Designing a minibinder against a Gordonia DUF222 protein

The target is a DUF222 domain-containing protein from an unclassified Gordonia, possibly just one domain of it.

Target sequence: MNTKAGAVDNDELILLDLTSAERDFLFHGLIEWGGPGRMSDALAIAIGFDDAEDFRASKGVLADAILDGTGLSAQDWRRALAAAEICFASDTLGVGLEWEDVGVTSDEVTFEAMRSVQIKVTTHHIA

The site is mostly helical, spanning target residues Ala42 to Ala46, Arg78 to Ala89 and Asp107 to Thr122, with Ser90, Asp91 and Leu93 in loops. The binder has 64 residues and meets it through its first and third helices and nearby loops.

Starting binder sequence: SIIKDVREMFGLYPDEEAFKRIVEAFEEKGLVQSIEDFPDVKERREYFKRLLEVAIKVLIEMEQ

A model of the two together, with the target as the first chain:
Amino acid sequence: MNTKAGAVDNDELILLDLTSAERDFLFHGLIEWGGPGRMSDALAIAIGFDDAEDFRASKGVLADAILDGTGLSAQDWRRALAAAEICFASDTLGVGLEWEDVGVTSDEVTFEAMRSVQIKVTTHHIA
Amino acid sequence: SIIKDVREMFGLYPDEEAFKRIVEAFEEKGLVQSIEDFPDVKERREYFKRLLEVAIKVLIEMEQ
């Protein structure tokens, strides 16, 4: 049994009070994964999906829930955050384009939003 | 410290063995500074990128 101290029930939805920049970071960090060939099975498993197909099937649902503010399970917050972190940071693993090319905002604003989400996830005992 | 950063900053929450292997890999490569030690955001992003690449490689190798 792998249980984190202070974590809520895995099936319960957790609401985080996110700014628009924070929602945009997570949303684009999920949807900007380029086509099926950009996420490998090994990477998908490493960040908490069953395989690359599971990631592809899940990313839209997760992204929509984040925009709608309906909440996500603890696992889904972690998986969404991990995918977005990799997408933002990687020139070679994520979308294959510069983050700035997808028109979200500057790297500075995005990094600040990412850092804020990371703190919120940790503070709510999701990680 | 880098240990705190790994638990707070990645969203990659591996099991305890994976976490230790990631920290070990960081130490072997000399990646021991906190991300917050870098004053310039571009430098922080580049350091974060290096940390992520190392961590992901560890996770993939362990999964095999």

Every structure and outcome here is a computational prediction, and none comes from an experiment. Each variant is built on and compared with the template, the best design so far. Mutations always refer to the binder.

1. Q: Loop residue Met9 rests against target Arg115 and Gln118, with a backbone hydrogen bond to the latter. What does M9Q do? A: Predicted affinity is about the same, and the template stays. Gln9 makes the same contacts, although binder Phe10 loses its backbone hydrogen bond to target Glu85. A polar chain of similar length appears to serve as well as methionine.

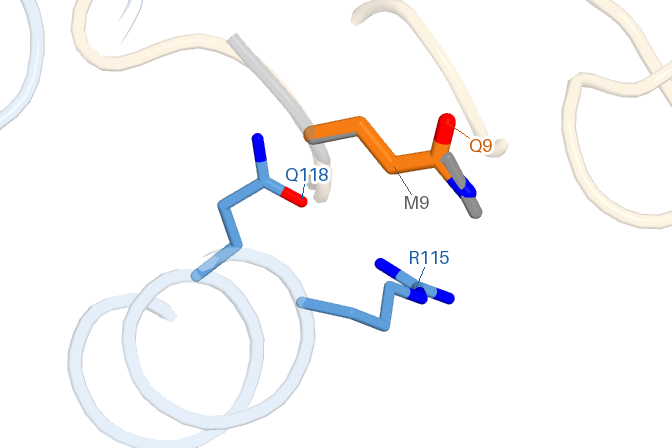
M9Q beside target Arg115 and Gln118, with the old side chain gray, the new one orange and target residues blue. Here and below, any dashes link polar atoms that lie close in one sampled model; only those that persist from model to model count as bonds in the text.

2. Q: Arg44, in the third helix, lies against target Phe111 and forms a salt bridge with Glu112. How does R44F fare? A: It is predicted to bind more weakly and is dropped. The model cannot place this variant reliably, so its contacts are unknown. A rigid ring may suit this position less well than a flexible polar chain.

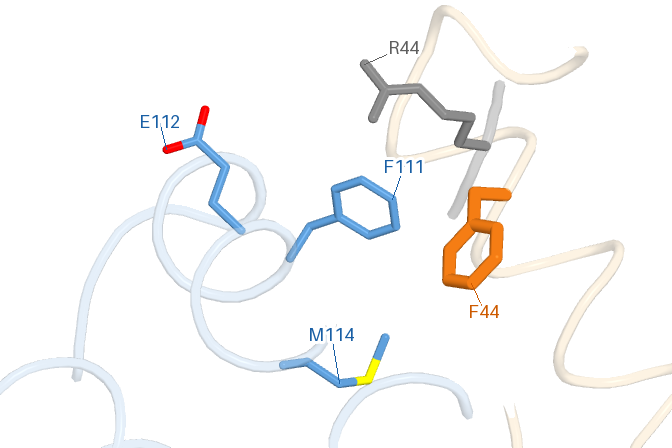
R44F with target Phe111, Glu112 and Met114.

3. Q: Loop residue Tyr13 touches target Arg78 and Ala127, while Ile60 in the third helix touches target Ala42. What follows from Y13L with I60D? A: The modelled interaction gets weaker, so the starting design remains the template. No dependable pose emerges. Putting a charge against a nonpolar alanine could be costly, but the effects of the two mutations cannot be separated.

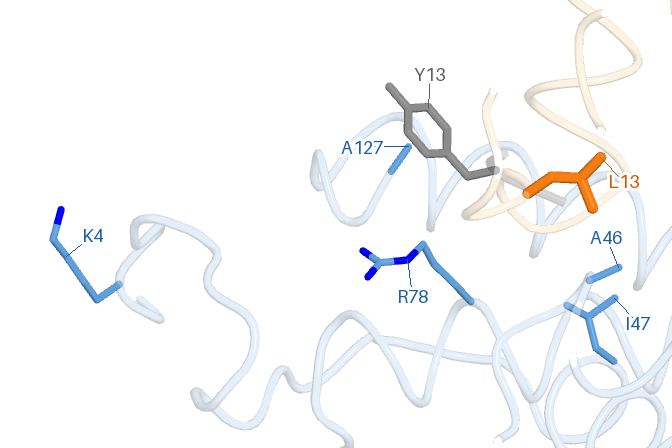
Y13L with target Lys4, Ala46, Ile47, Arg78 and Ala127.

4. Q: Arg7, in the first helix, only grazes target Thr122 and Ala127. Arg45, in the third, lies on target Phe88, hydrogen-bonds to its backbone and forms a salt bridge with Asp107. What happens with R7G and R45F? A: Predicted affinity is far higher, and this variant becomes the template. Gly7 hardly reaches Thr122, while Phe45 sits against target Phe88, Ala89, Asp107 and Phe111. Binder Phe10 also gains contact with target Ala82 and Ile86, as binder Leu12 leaves target Ile47 and Ala82. Burying a ring between two target phenylalanines plausibly outweighs the lost polar bonds, though neither mutation is tested alone.

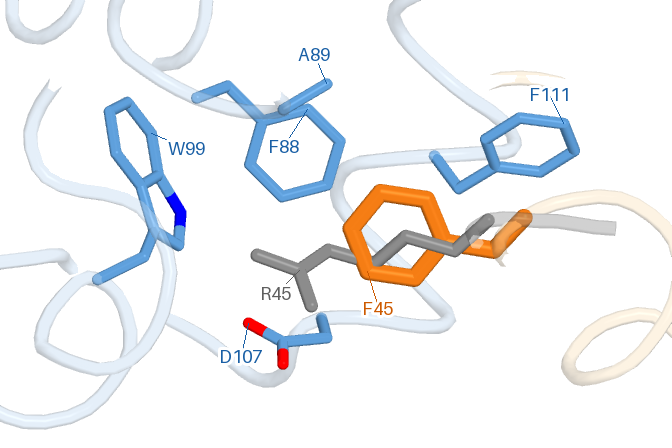
R45F among target Phe88, Ala89, Trp99, Asp107 and Phe111.

5. Q: Loop residue Phe10 now lies on target Ala82 and Ile86, its backbone bonded to Glu85. What is the effect of F10N? A: The modelled interaction hardly changes, and the template is kept. Asn10 sits elsewhere, touching target Val121 and hydrogen-bonding to His125, while binder Glu8 leaves target Thr122. The loop seems able to trade one set of contacts for another.

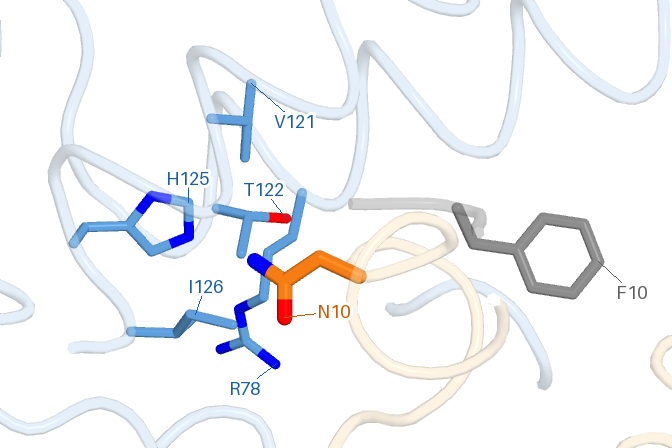
F10N, with the old binder laid onto the new pose, near target Arg78, Val121, Thr122, His125 and Ile126.

6. Q: Tyr13 has no consistent contact with the target in this template. What does Y13Q bring? A: Predicted affinity stays about level, so the mutation is not kept. Gln13 reaches target Arg78 and Ala127, and binder residues 8, 9 and 11 gain backbone hydrogen bonds. However, binder Asp5 and Glu8 lose their salt bridges to target Arg115, so gains and losses may cancel.

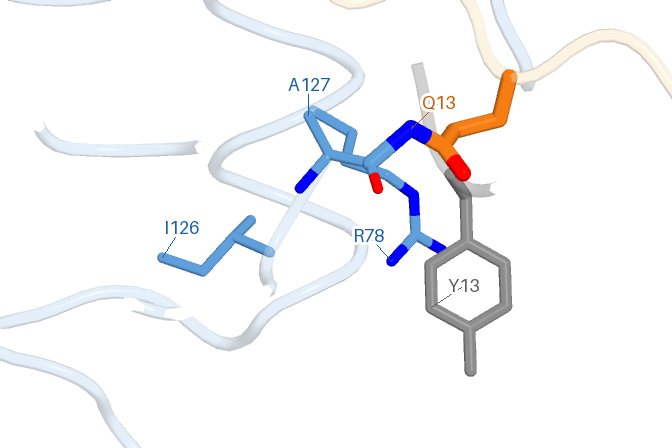
Y13Q with target Arg78, Ile126 and Ala127.

7. Q: Phe10 covers target Ala82 and Ile86, and Phe45 lies between target Phe88 and Phe111. How do F10W and F45M do together? A: This variant is predicted to bind more weakly and is set aside. Trp10 merely brushes target Arg78. Met45 touches target Asp107, Glu108 and Phe111 but misses Phe88 and Ala89. Both positions give up nonpolar packing, and either could account for the decline.

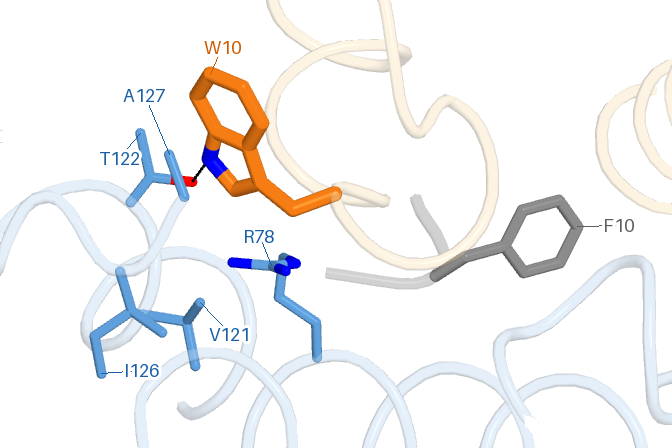
F10W, with the old binder laid onto the new pose, near target Arg78, Val121, Thr122, Ile126 and Ala127.

8. Q: In the third helix, Arg44 now touches only target Phe111, and Leu52 nestles against target Ile86, Ala89 and Ser90. What comes of R44Y with L52M? A: The modelled interaction gets much weaker, and the template stands. Tyr44 still meets Phe111, while Met52 shifts to target Glu85 and Ile86. Binder Asp5 and Glu36 both lose their salt bridges to target Arg115. The result fits the earlier trouble with a ring at position 44, but the replacement of leucine may also contribute.

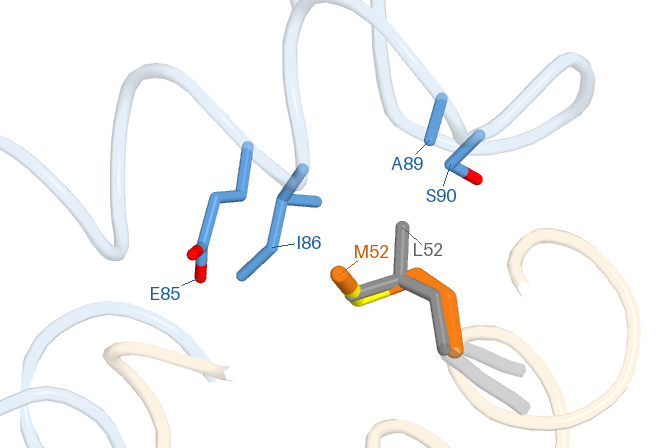
L52M with target Glu85, Ile86, Ala89 and Ser90.

9. Q: Glu8, in the first helix, forms a salt bridge with target Arg115 and touches Thr122. Loop residue Leu12 is at the edge of contact with target Arg78. What about E8L with L12W? A: There is no clear change in predicted affinity, and the pair is not adopted. Leu8 lies on target Gln118 and Thr122, while Trp12 only skims target Ala46. Both mutations could be neutral, or they could offset each other.

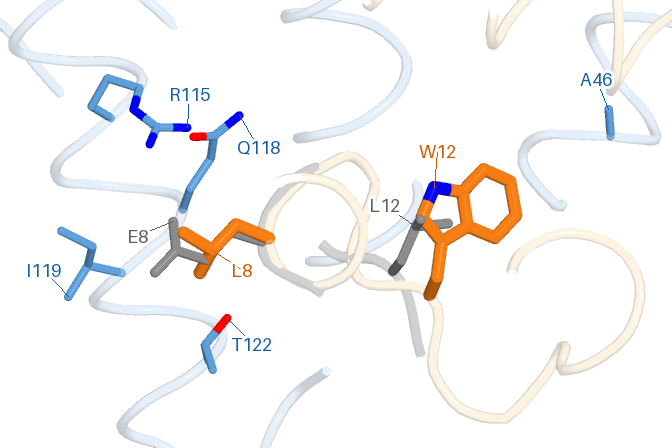
E8L and L12W with target Ala46, Arg115, Gln118, Ile119 and Thr122.

10. Q: Phe45 contacts target Phe88, Ala89, Asp107 and Phe111. One helical turn along, Phe48 contacts target Glu85, Ala89, Phe111 and Met114. What do F45N and F48R do? A: Predicted affinity is far lower, and the variant is discarded. Its pose is too uncertain to read contacts from. A small amide and a charged chain are probably poor substitutes for two rings on this largely nonpolar patch, though the share of each is unknown.

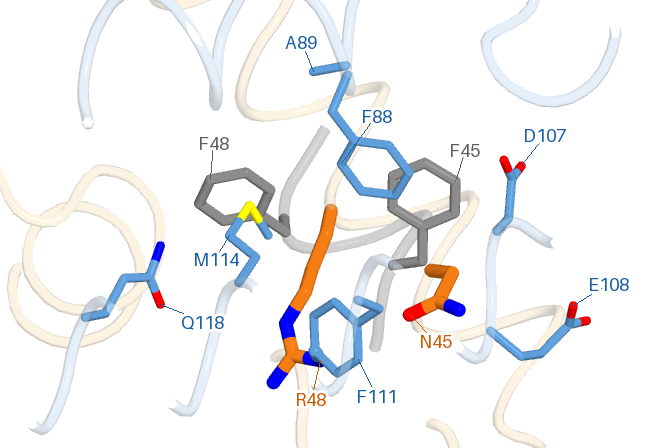
F45N and F48R with target Phe88, Ala89, Asp107, Glu108, Phe111, Met114 and Gln118.

11. Q: Glu8 pairs with target Arg115 and touches Thr122, and Leu12 scarcely meets target Arg78. How does E8V with L12E compare? A: The variant is predicted to bind about as tightly as the template, which stays. Val8 rests on target Gln118 and Thr122. Glu12 touches target Ile126 and forms a salt bridge with Arg78. One salt bridge replaces another, and an added charge pair evidently does not guarantee a gain.

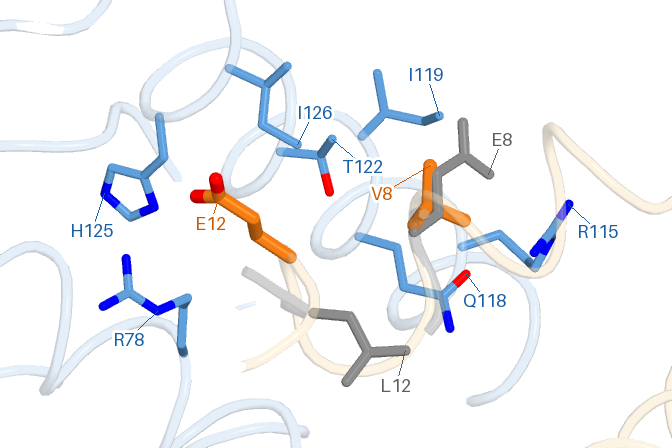
E8V and L12E with target Arg78, Arg115, Gln118, Ile119, Thr122, His125 and Ile126.

12. Q: Met9 now makes only glancing contact with target Glu85 and Gln118, while Glu36, in another loop, forms a salt bridge with target Arg115. What results from M9H and E36W? A: The variant is predicted to bind much more weakly and is not kept. His9 touches target Arg115 and Ile119 and hydrogen-bonds to Thr122, and Trp36 lies on Phe111 and Arg115. Yet the salt bridges from binder Asp5, Glu8 and Glu36 all disappear. Leaving Arg115 without these acidic partners may cost more than the new packing returns.

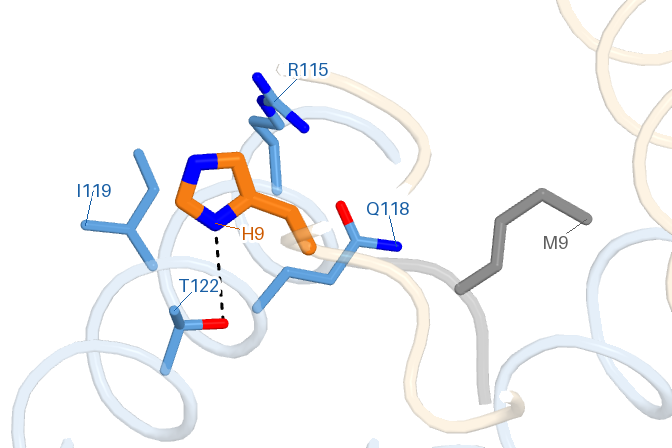
M9H, with the old binder laid onto the new pose, beside target Arg115, Gln118, Ile119 and Thr122.

13. Q: Glu8 still has its salt bridge to target Arg115 and its contact with Thr122. What does E8L do alone? A: The modelled interaction gets stronger, making this the new template. Leu8 fits against target Gln118, Ile119 and Thr122. Binder Lys42 gains a salt bridge to target Glu108, and binder Lys4 no longer sits close to the like charge of target Arg115. Leucine probably suits this uncharged patch, while binder Asp5 and Glu36 still partner Arg115. The comparison suggests that L12W masked the benefit in variant 9, where Leu8 does not reach Ile119.

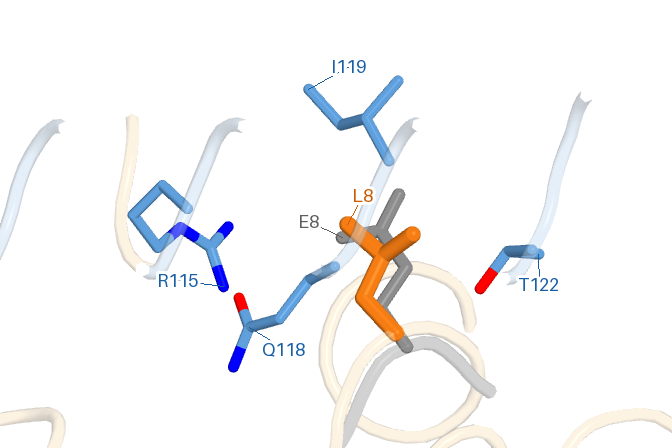
E8L with target Arg115, Gln118, Ile119 and Thr122.

14. Q: Arg44 touches target Phe111, and Glu63, at the far end of the third helix, touches target Ile45 and Ala46. What changes with R44Q and E63Q? A: Predicted affinity is essentially unchanged, and the template is retained. Both glutamines keep the contacts of the residues they replace. These positions seem to use the length of the side chain more than its charge.

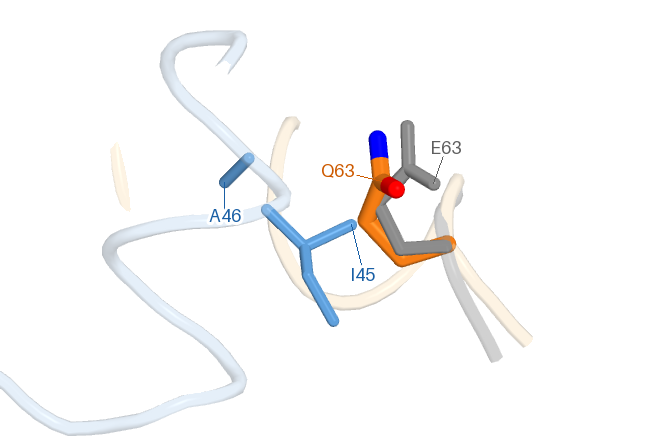
E63Q with target Ile45 and Ala46.

15. Q: Val6, in the first helix, has no lasting contact with the target. What does V6A do? A: The modelled interaction holds steady, and the mutation is not carried forward. Ala6 also stays clear of the target, though binder Tyr13 now touches target Thr122. Trimming a side chain outside the interface appears to matter little here.

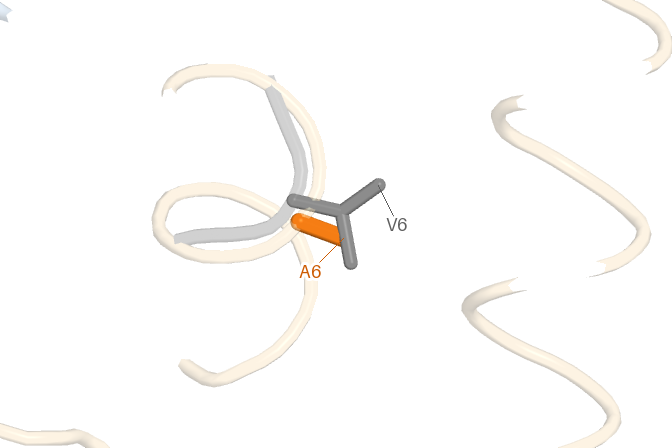
V6A, with no target residue close enough to be drawn.

16. Q: Loop residue Ile35 leans on target Arg115, and Phe45 sits against target Phe88, Ala89, Asp107 and Phe111. How do I35F and F45W fare? A: Predicted affinity is much lower, so the template stays. Phe35 adds contact with Phe111, while Trp45 loses Ala89. The salt bridges from binder Glu36 to target Arg115 and from binder Lys42 to target Glu108 are both gone. The larger side chains may crowd the area around Phe111, but neither can be singled out.

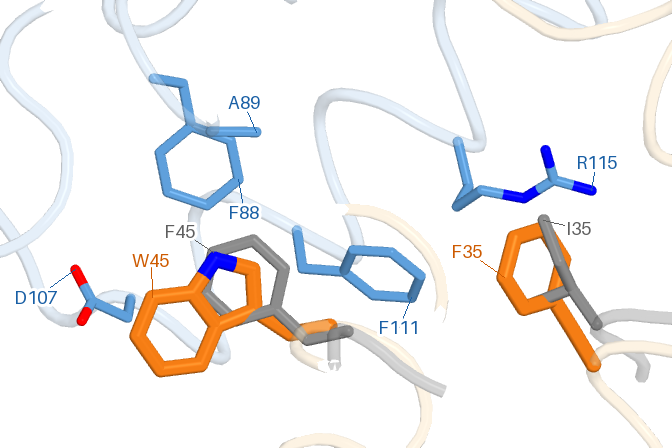
I35F and F45W with target Phe88, Ala89, Asp107, Phe111 and Arg115.

The best design overall is variant 13, which carries R7G, E8L and R45F. It has a confidently modelled interface and is predicted to bind far more tightly than the starting design.

Final binder sequence: SIIKDVGLMFGLYPDEEAFKRIVEAFEEKGLVQSIEDFPDVKERFEYFKRLLEVAIKVLIEMEQ

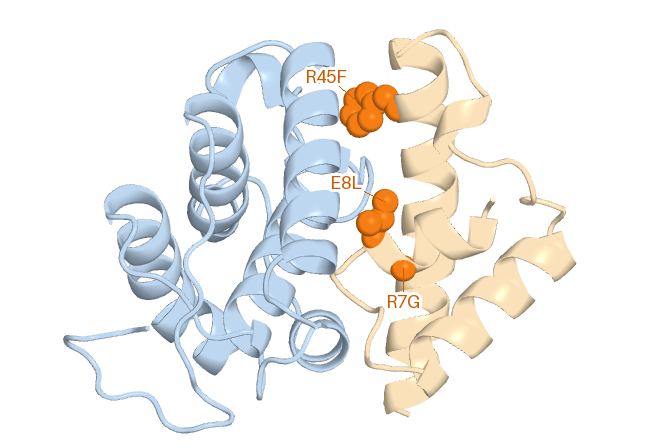
The final complex, with the target pale blue, the binder pale orange and the side chains that differ from the start as orange spheres.

The predictions favor a nonpolar core on the binder's third helix. Phenylalanines at positions 45 and 48 together cover target Phe88, Ala89, Phe111 and Met114, and binder Leu52 and Ile56 extend the packing over target Ile86. In the first helix, they favor leucine at position 8, against target Gln118, Ile119 and Thr122.

Around that core, the best model pairs binder Asp5 and Glu36 with target Arg115, binder Lys42 with target Glu108, and binder Lys49 with target Asp91. The Glu36 bridge looks especially worth keeping, since the variants seen to lose it all have much lower predicted affinity, although each carries two mutations. Binder positions 6, 9, 10, 13 and 63 tolerate at least some substitution, and position 44 accepts arginine or glutamine.

The predictions argue against an aromatic ring at position 44. With less certainty, because the evidence comes from paired mutations, they also disfavor polar residues in place of the core phenylalanines, methionine or tryptophan at position 45, and added bulk at positions 12, 35 and 36.